Researcher: The target is a cadherin domain-containing protein from unclassified Caudoviricetes: MSRLQTRPKIGLKFNLSKLGTKAVYSGAIIALSNSSVAESALVGATIGSLSVYGGRGTYVFTISEDLDDKFVISGSSLNLENTVDFETKTSHSVTIRASNGVDHFVERNFVIAVTDVVE

The starting binder is a nanobody: QVQLVESGGGVVQPGRSLRLSCAASGFTISNRNMGWYRQAPGKQRELVASIFSGDGETNYADSVKGRFTISRDNSKNTMYLQMNSLKPEDTAVYYCAKIVSYKTGEASYWGQGTQVTVSS

In silico complex, binder last:
Amino acid sequence: MSRLQTRPKIGLKFNLSKLGTKAVYSGAIIALSNSSVAESALVGATIGSLSVYGGRGTYVFTISEDLDDKFVISGSSLNLENTVDFETKTSHSVTIRASNGVDHFVERNFVIAVTDVVE
Amino acid sequence: QVQLVESGGGVVQPGRSLRLSCAASGFTISNRNMGWYRQAPGKQRELVASIFSGDGETNYADSVKGRFTISRDNSKNTMYLQMNSLKPEDTAVYYCAKIVSYKTGEASYWGQGTQVTVSS
């Protein structure tokens, strides 16, 4: 299933208004506790927990890119938003942004593997 | 079933205001990156305002900055676009959607749209 309502071409790049005032903090890295999901997983299933190594303070997580539209973040949990199918696509990329809400953020791309359900 | 329903469009004179609403069902808007897009006849659909999940950071296209304000009411699962100082160039169908990429402006779960016409 394609994303039915992404058909119109988007003609403008959207520029984040706060991106130019926050530094990318190279000393911290986002970690994800699990980077695979079974094709049998139900919508809402937890894929893994997000954390920040080498950071200071509290981070808010959001998705900055999920072109296949498969994921959602709830607090620090990465969850499945739409079903996956190994036969259709064996992995999906998601870029996660962690911001301390004050002076910096970090981003990291994750490749979430779809596991074939084996009998 | 995810559904987004826009309302609040209309025909107004330049300089007037409108407030658009986007009622969501089937998911919680507070943990998704959401946006207002518009499409004028013969033009590409463009992202005009966005609100981040969680802390609610907002972003605006330069053409609307200072005139438009995006907001949400999480208790009503509803997003809004307050449009002040409307110009004829703001004439478009306005859509709410879930943003899937801030780099490309790509989005999903489009509503039906609500027409805004600013006529002199």

How does it sit?

Modeller: All structures and binding outcomes here are computed, not measured. With each chain numbered sequentially, binder R32 and K98 form salt bridges with target E81, and K98 also with D69. Binder N33 and S53 hydrogen-bond to target T62, while CDR3 pairs backbones with target S64 and D66. The framework rests against the target around I10.

Researcher: Do K to R at position 98 and K to D at position 103 weaken the interaction?

Modeller: Yes, the predicted loss is large. Binder K98 bridged target D69 and E81, and K103 grazed E65. This design has no reliable pose, so contacts cannot explain the loss.

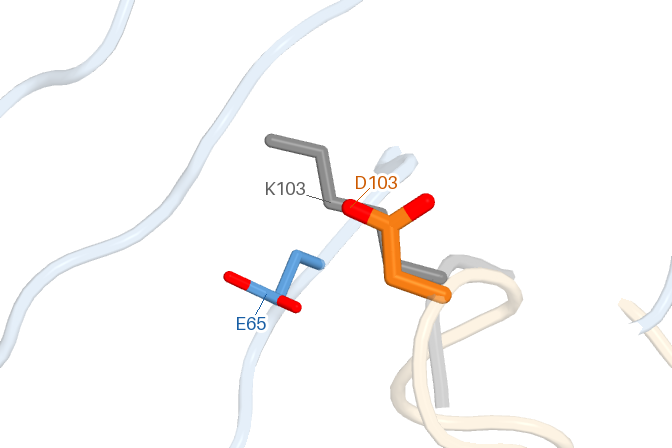
K to D at position 103 near target E65, overlaid on the earlier pose, with the old side chain gray, the new orange and target residues blue. In every panel, a dashed line is a polar contact in that particular model; the discussion ignores those that don't recur across predictions.

Researcher: What follows from Y to F at position 102 with K to T at position 103?

Modeller: Reduced predicted binding. F102 still touches target L16 but lacks tyrosine's backbone hydrogen bond to S64, and T103 remains peripheral. That missing bond may matter, though either edit could be responsible.

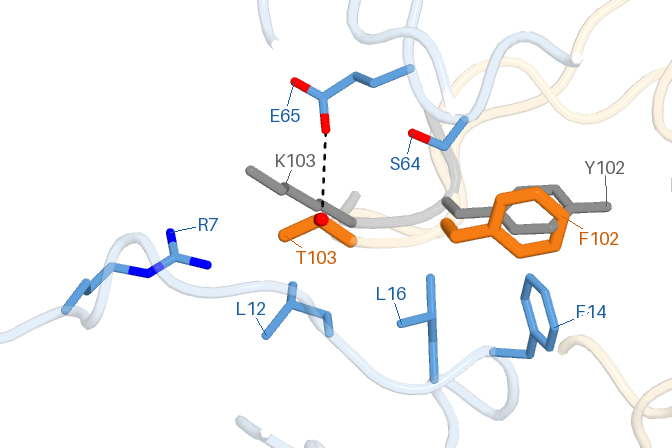
Y to F at position 102 and K to T at position 103, with target L16, S64 and E65.

Researcher: What is the net effect of Y to I at position 102?

Modeller: A predicted gain, making this the current lead. Isoleucine gives up target L16 but keeps the backbone bond to S64 and packs against that residue. Binder Y109 also settles against target D69. A smaller aliphatic side chain may fit better beside this strand.

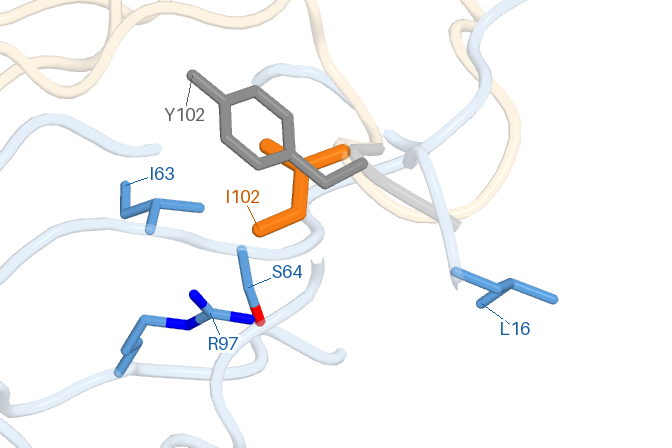
Y to I at position 102, with target L16 and S64.

Researcher: How does K to G at position 98 with E to R at position 106 rank against the current lead?

Modeller: The lead is predicted to bind far more strongly. Glycine forfeits the salt bridges to target D69 and E81, while R106 loses glutamate's bridge to target R7 and only brushes L67. The pose shifts, plausibly because those charge pairs held it.

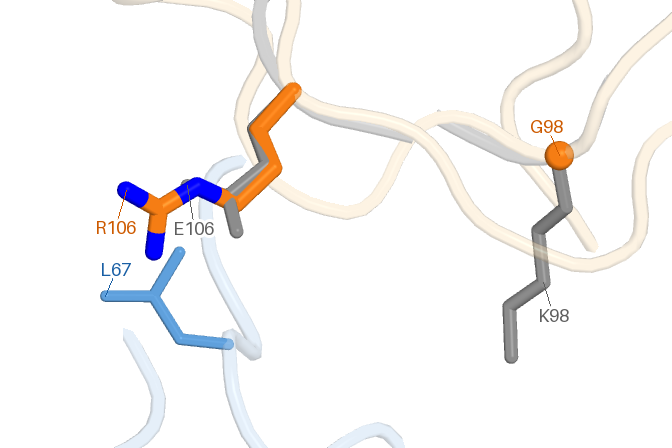
K to G at position 98 and E to R at position 106 near target L67, with the old binder overlaid on the new pose.

Researcher: Does I to H at position 102 give a tighter hold?

Modeller: Seemingly not; the modelled grip loosens. Histidine keeps the contacts with target S64 and reaches L19, but binder N33 and S53 lose their hydrogen bonds to target T62. The ring may disturb the fit farther along the strand.

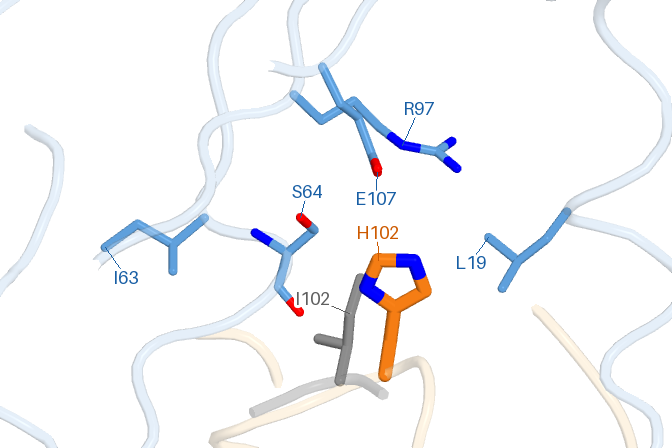
I to H at position 102, with target L19 and S64.

Researcher: Does R to D at position 32 weaken binding?

Modeller: Yes, sharply in the prediction, and no dependable pose emerges. Arginine lay against target V72 and paired with E81. Aspartate is shorter and would probably be repelled by that acidic patch.

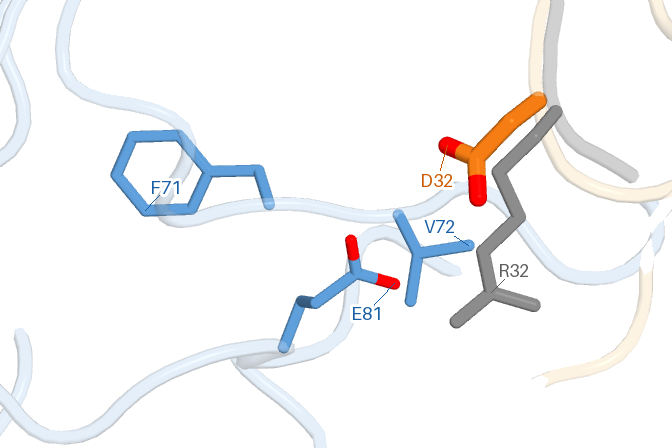
R to D at position 32, overlaid on the earlier pose, with target V72 and E81.

Researcher: What comes of N to Q at position 33 with K to H at position 98?

Modeller: Weaker computed binding. Q33 keeps the hydrogen bond to target I63's backbone but loses T62. H98, shorter than lysine and mostly neutral, merely skims target D69 and makes neither salt bridge. Both losses could contribute.

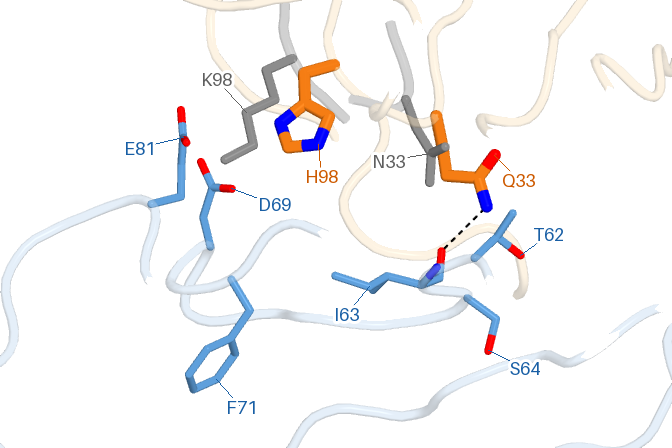
N to Q at position 33 and K to H at position 98, with target T62, I63, D69 and E81.

Researcher: And the net effect of N to G at position 33 with S to I at position 53?

Modeller: A large predicted loss. Hydrogen bonds to target T62 and I63 disappear, leaving isoleucine resting on T62. The pose shifts and binder R32 leaves target V72. Nonpolar contact seems a poor substitute for those bonds.

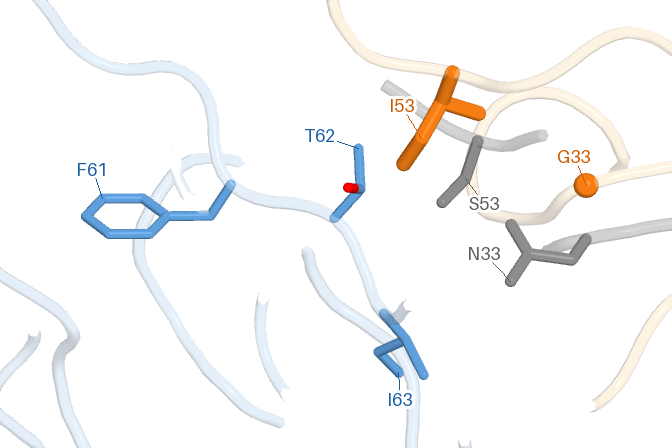
N to G at position 33 and S to I at position 53, with target T62 and I63.

Researcher: Which binds more strongly, the current lead or S to D at position 101 with I to Y at position 102?

Modeller: The lead, by a wide predicted margin. Serine hydrogen-bonded to target E65, whereas aspartate puts a like charge beside it, and the pose moves. Y102 keeps the contacts with target S64 but fared worse than isoleucine earlier, so repulsion may compound that cost.

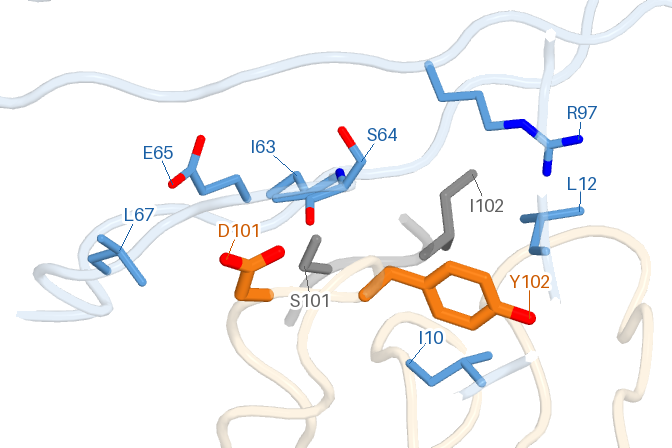
S to D at position 101 and I to Y at position 102, with target S64, E65 and L67.

Researcher: Does F to R at position 52 with I to L at position 102 hold on more tightly?

Modeller: The prediction says yes, and this becomes the current lead. F52 had no stable contact, but arginine hydrogen-bonds to target T62 and S64. L102 retains the backbone bond to S64. In the shifted pose, binder N33 and S53 lose their bonds to T62, while binder D55 and E57 pair with target R97, perhaps offsetting its closeness to the positive R52. Neither edit can be credited alone.

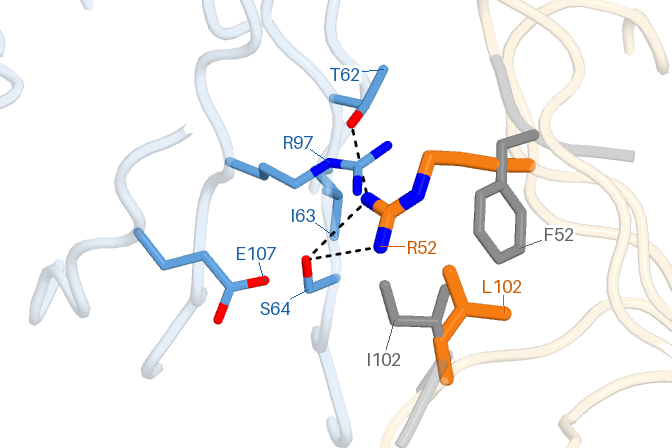
F to R at position 52 and I to L at position 102, with target T62, S64 and R97.

Researcher: Does G to L at position 54 weaken the interaction?

Modeller: Yes, as modelled. Glycine hardly met target T62, and leucine packs against both V60 and T62. However, binder R52 loses both hydrogen bonds and D55 its salt bridge, suggesting the added bulk displaces its neighbours.

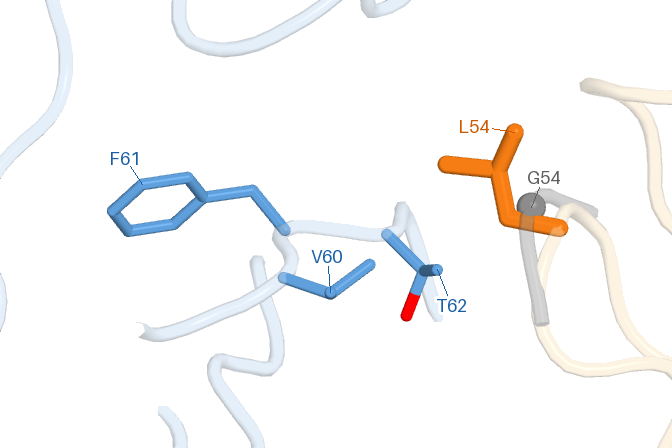
G to L at position 54, with target V60 and T62.

Researcher: What is the consequence of K to T at position 98 with S to Y at position 108?

Modeller: Greatly reduced predicted binding. Threonine loses the bridges to target D69 and E81, and tyrosine replaces a hydrogen bond to D69 with packing. Binder R52's hydrogen bonds also go. Stripping these partners from the target's carboxylates is probably costly.

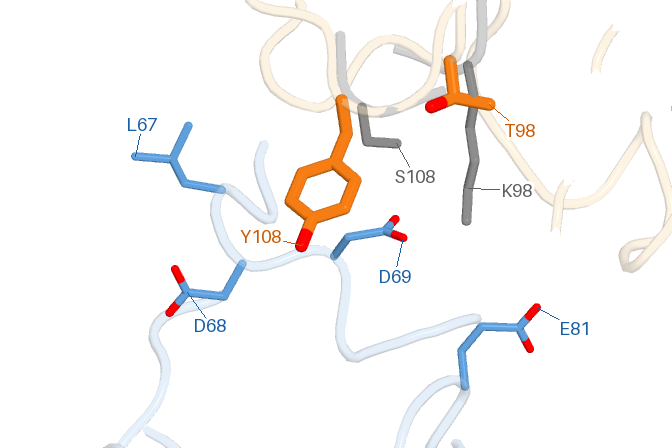
K to T at position 98 and S to Y at position 108, with target D69 and E81.

Researcher: What is the net effect of S to G at position 53 with G to L at position 54?

Modeller: A gain in predicted binding, so both edits join the current lead. Position 53 makes little contact before or after. L54 now lies against target V60, binder D55 gains packing against V60 and T62, and R52's bonds survive. Since leucine alone hurt, the neighbouring glycine may give the loop freedom to accommodate it.

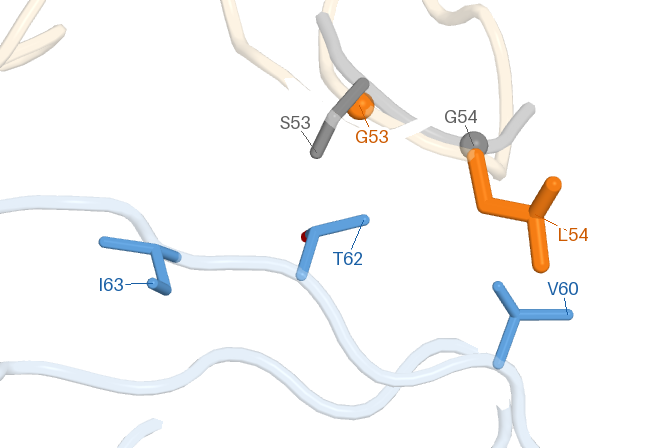
S to G at position 53 and G to L at position 54, with target V60 and T62.

Researcher: How does K to R at position 103 rank?

Modeller: The two look equivalent in the prediction, so the current lead stays. A salt bridge to target E107 gives way to one with E65, apparently an even trade.

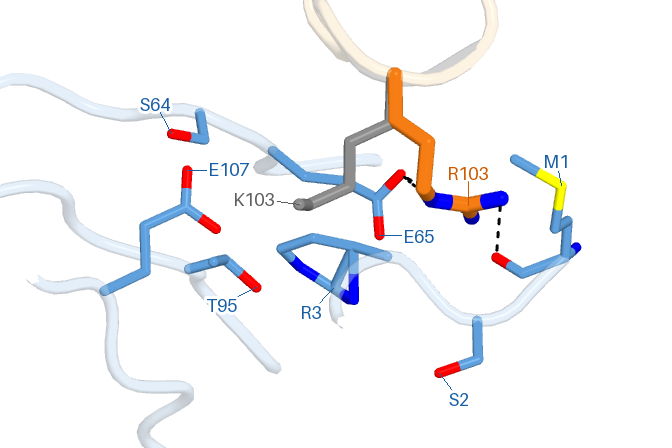
K to R at position 103, with target E65 and E107.

Researcher: Does R to E at position 32 with L to S at position 54 tighten the grip?

Modeller: No, it is expected to loosen greatly, and the pose is uncertain. Glutamate would face target E81 with a like charge, and serine offers target V60 less nonpolar surface than leucine. The earlier acid at position 32 suggests charge reversal could suffice.

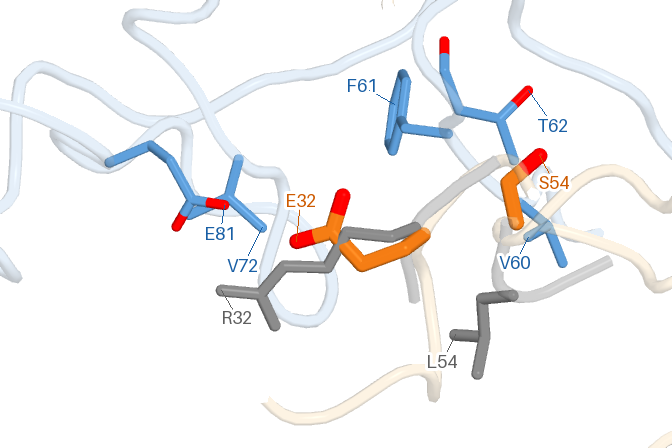
R to E at position 32 and L to S at position 54, overlaid on the earlier pose, with target V60, V72 and E81.

Researcher: Does R to N at position 32 weaken binding?

Modeller: Yes, predicted binding falls steeply, with no trustworthy pose. Asparagine is neutral, so repulsion cannot be the whole story here. Arginine's reach across target V72 to E81 seems important in itself.

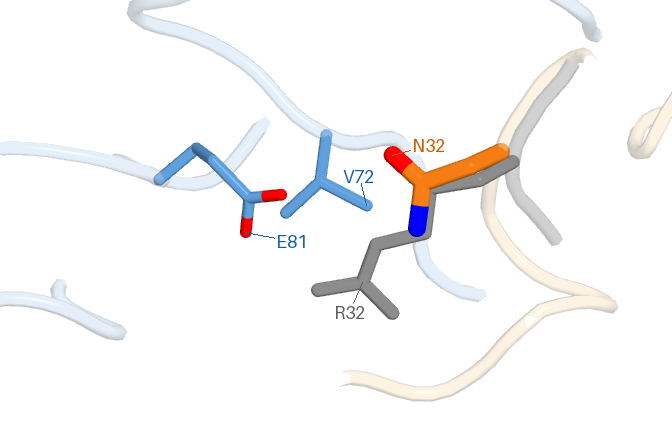
R to N at position 32, overlaid on the earlier pose, with target V72 and E81.

Researcher: Which design comes out best overall?

Modeller: The one carrying F to R at position 52, S to G at position 53, G to L at position 54 and Y to L at position 102. It has a confidently modelled interface and is predicted to bind far better than the start: QVQLVESGGGVVQPGRSLRLSCAASGFTISNRNMGWYRQAPGKQRELVASIRGLDGETNYADSVKGRFTISRDNSKNTMYLQMNSLKPEDTAVYYCAKIVSLKTGEASYWGQGTQVTVSS

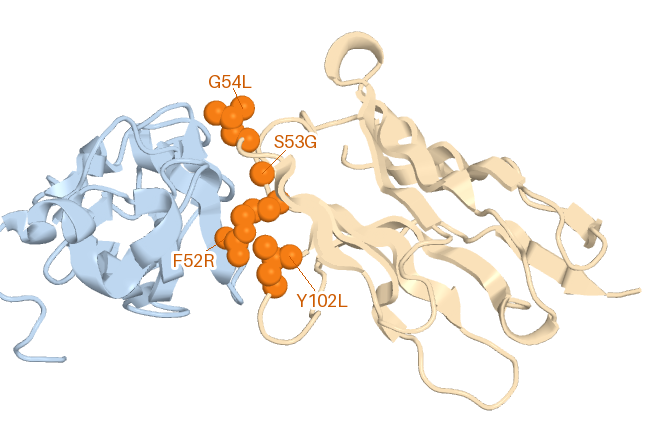
The final complex, with the target pale blue, the binder pale orange and side chains changed from the start as orange spheres.

Researcher: What does this target want from a binder?

Modeller: The predictions favor long positive side chains at its acidic patch: binder R32 against target V72 and E81, and K98 between D69 and E81. Small polar binder residues N33, S101 and S108 supply hydrogen bonds. Along the target's T62 to S64 strand, the favored design combines R52 with an aliphatic residue at 102 that preserves backbone pairing. Binder D55 and E57 meet target R97, L54 covers target V60 with G53 beside it, and position 103 accepts lysine or arginine.

The predictions argue against replacing binder R32 or K98, placing acids near target E65, or adding bulk at the expense of hydrogen bonds and salt bridges.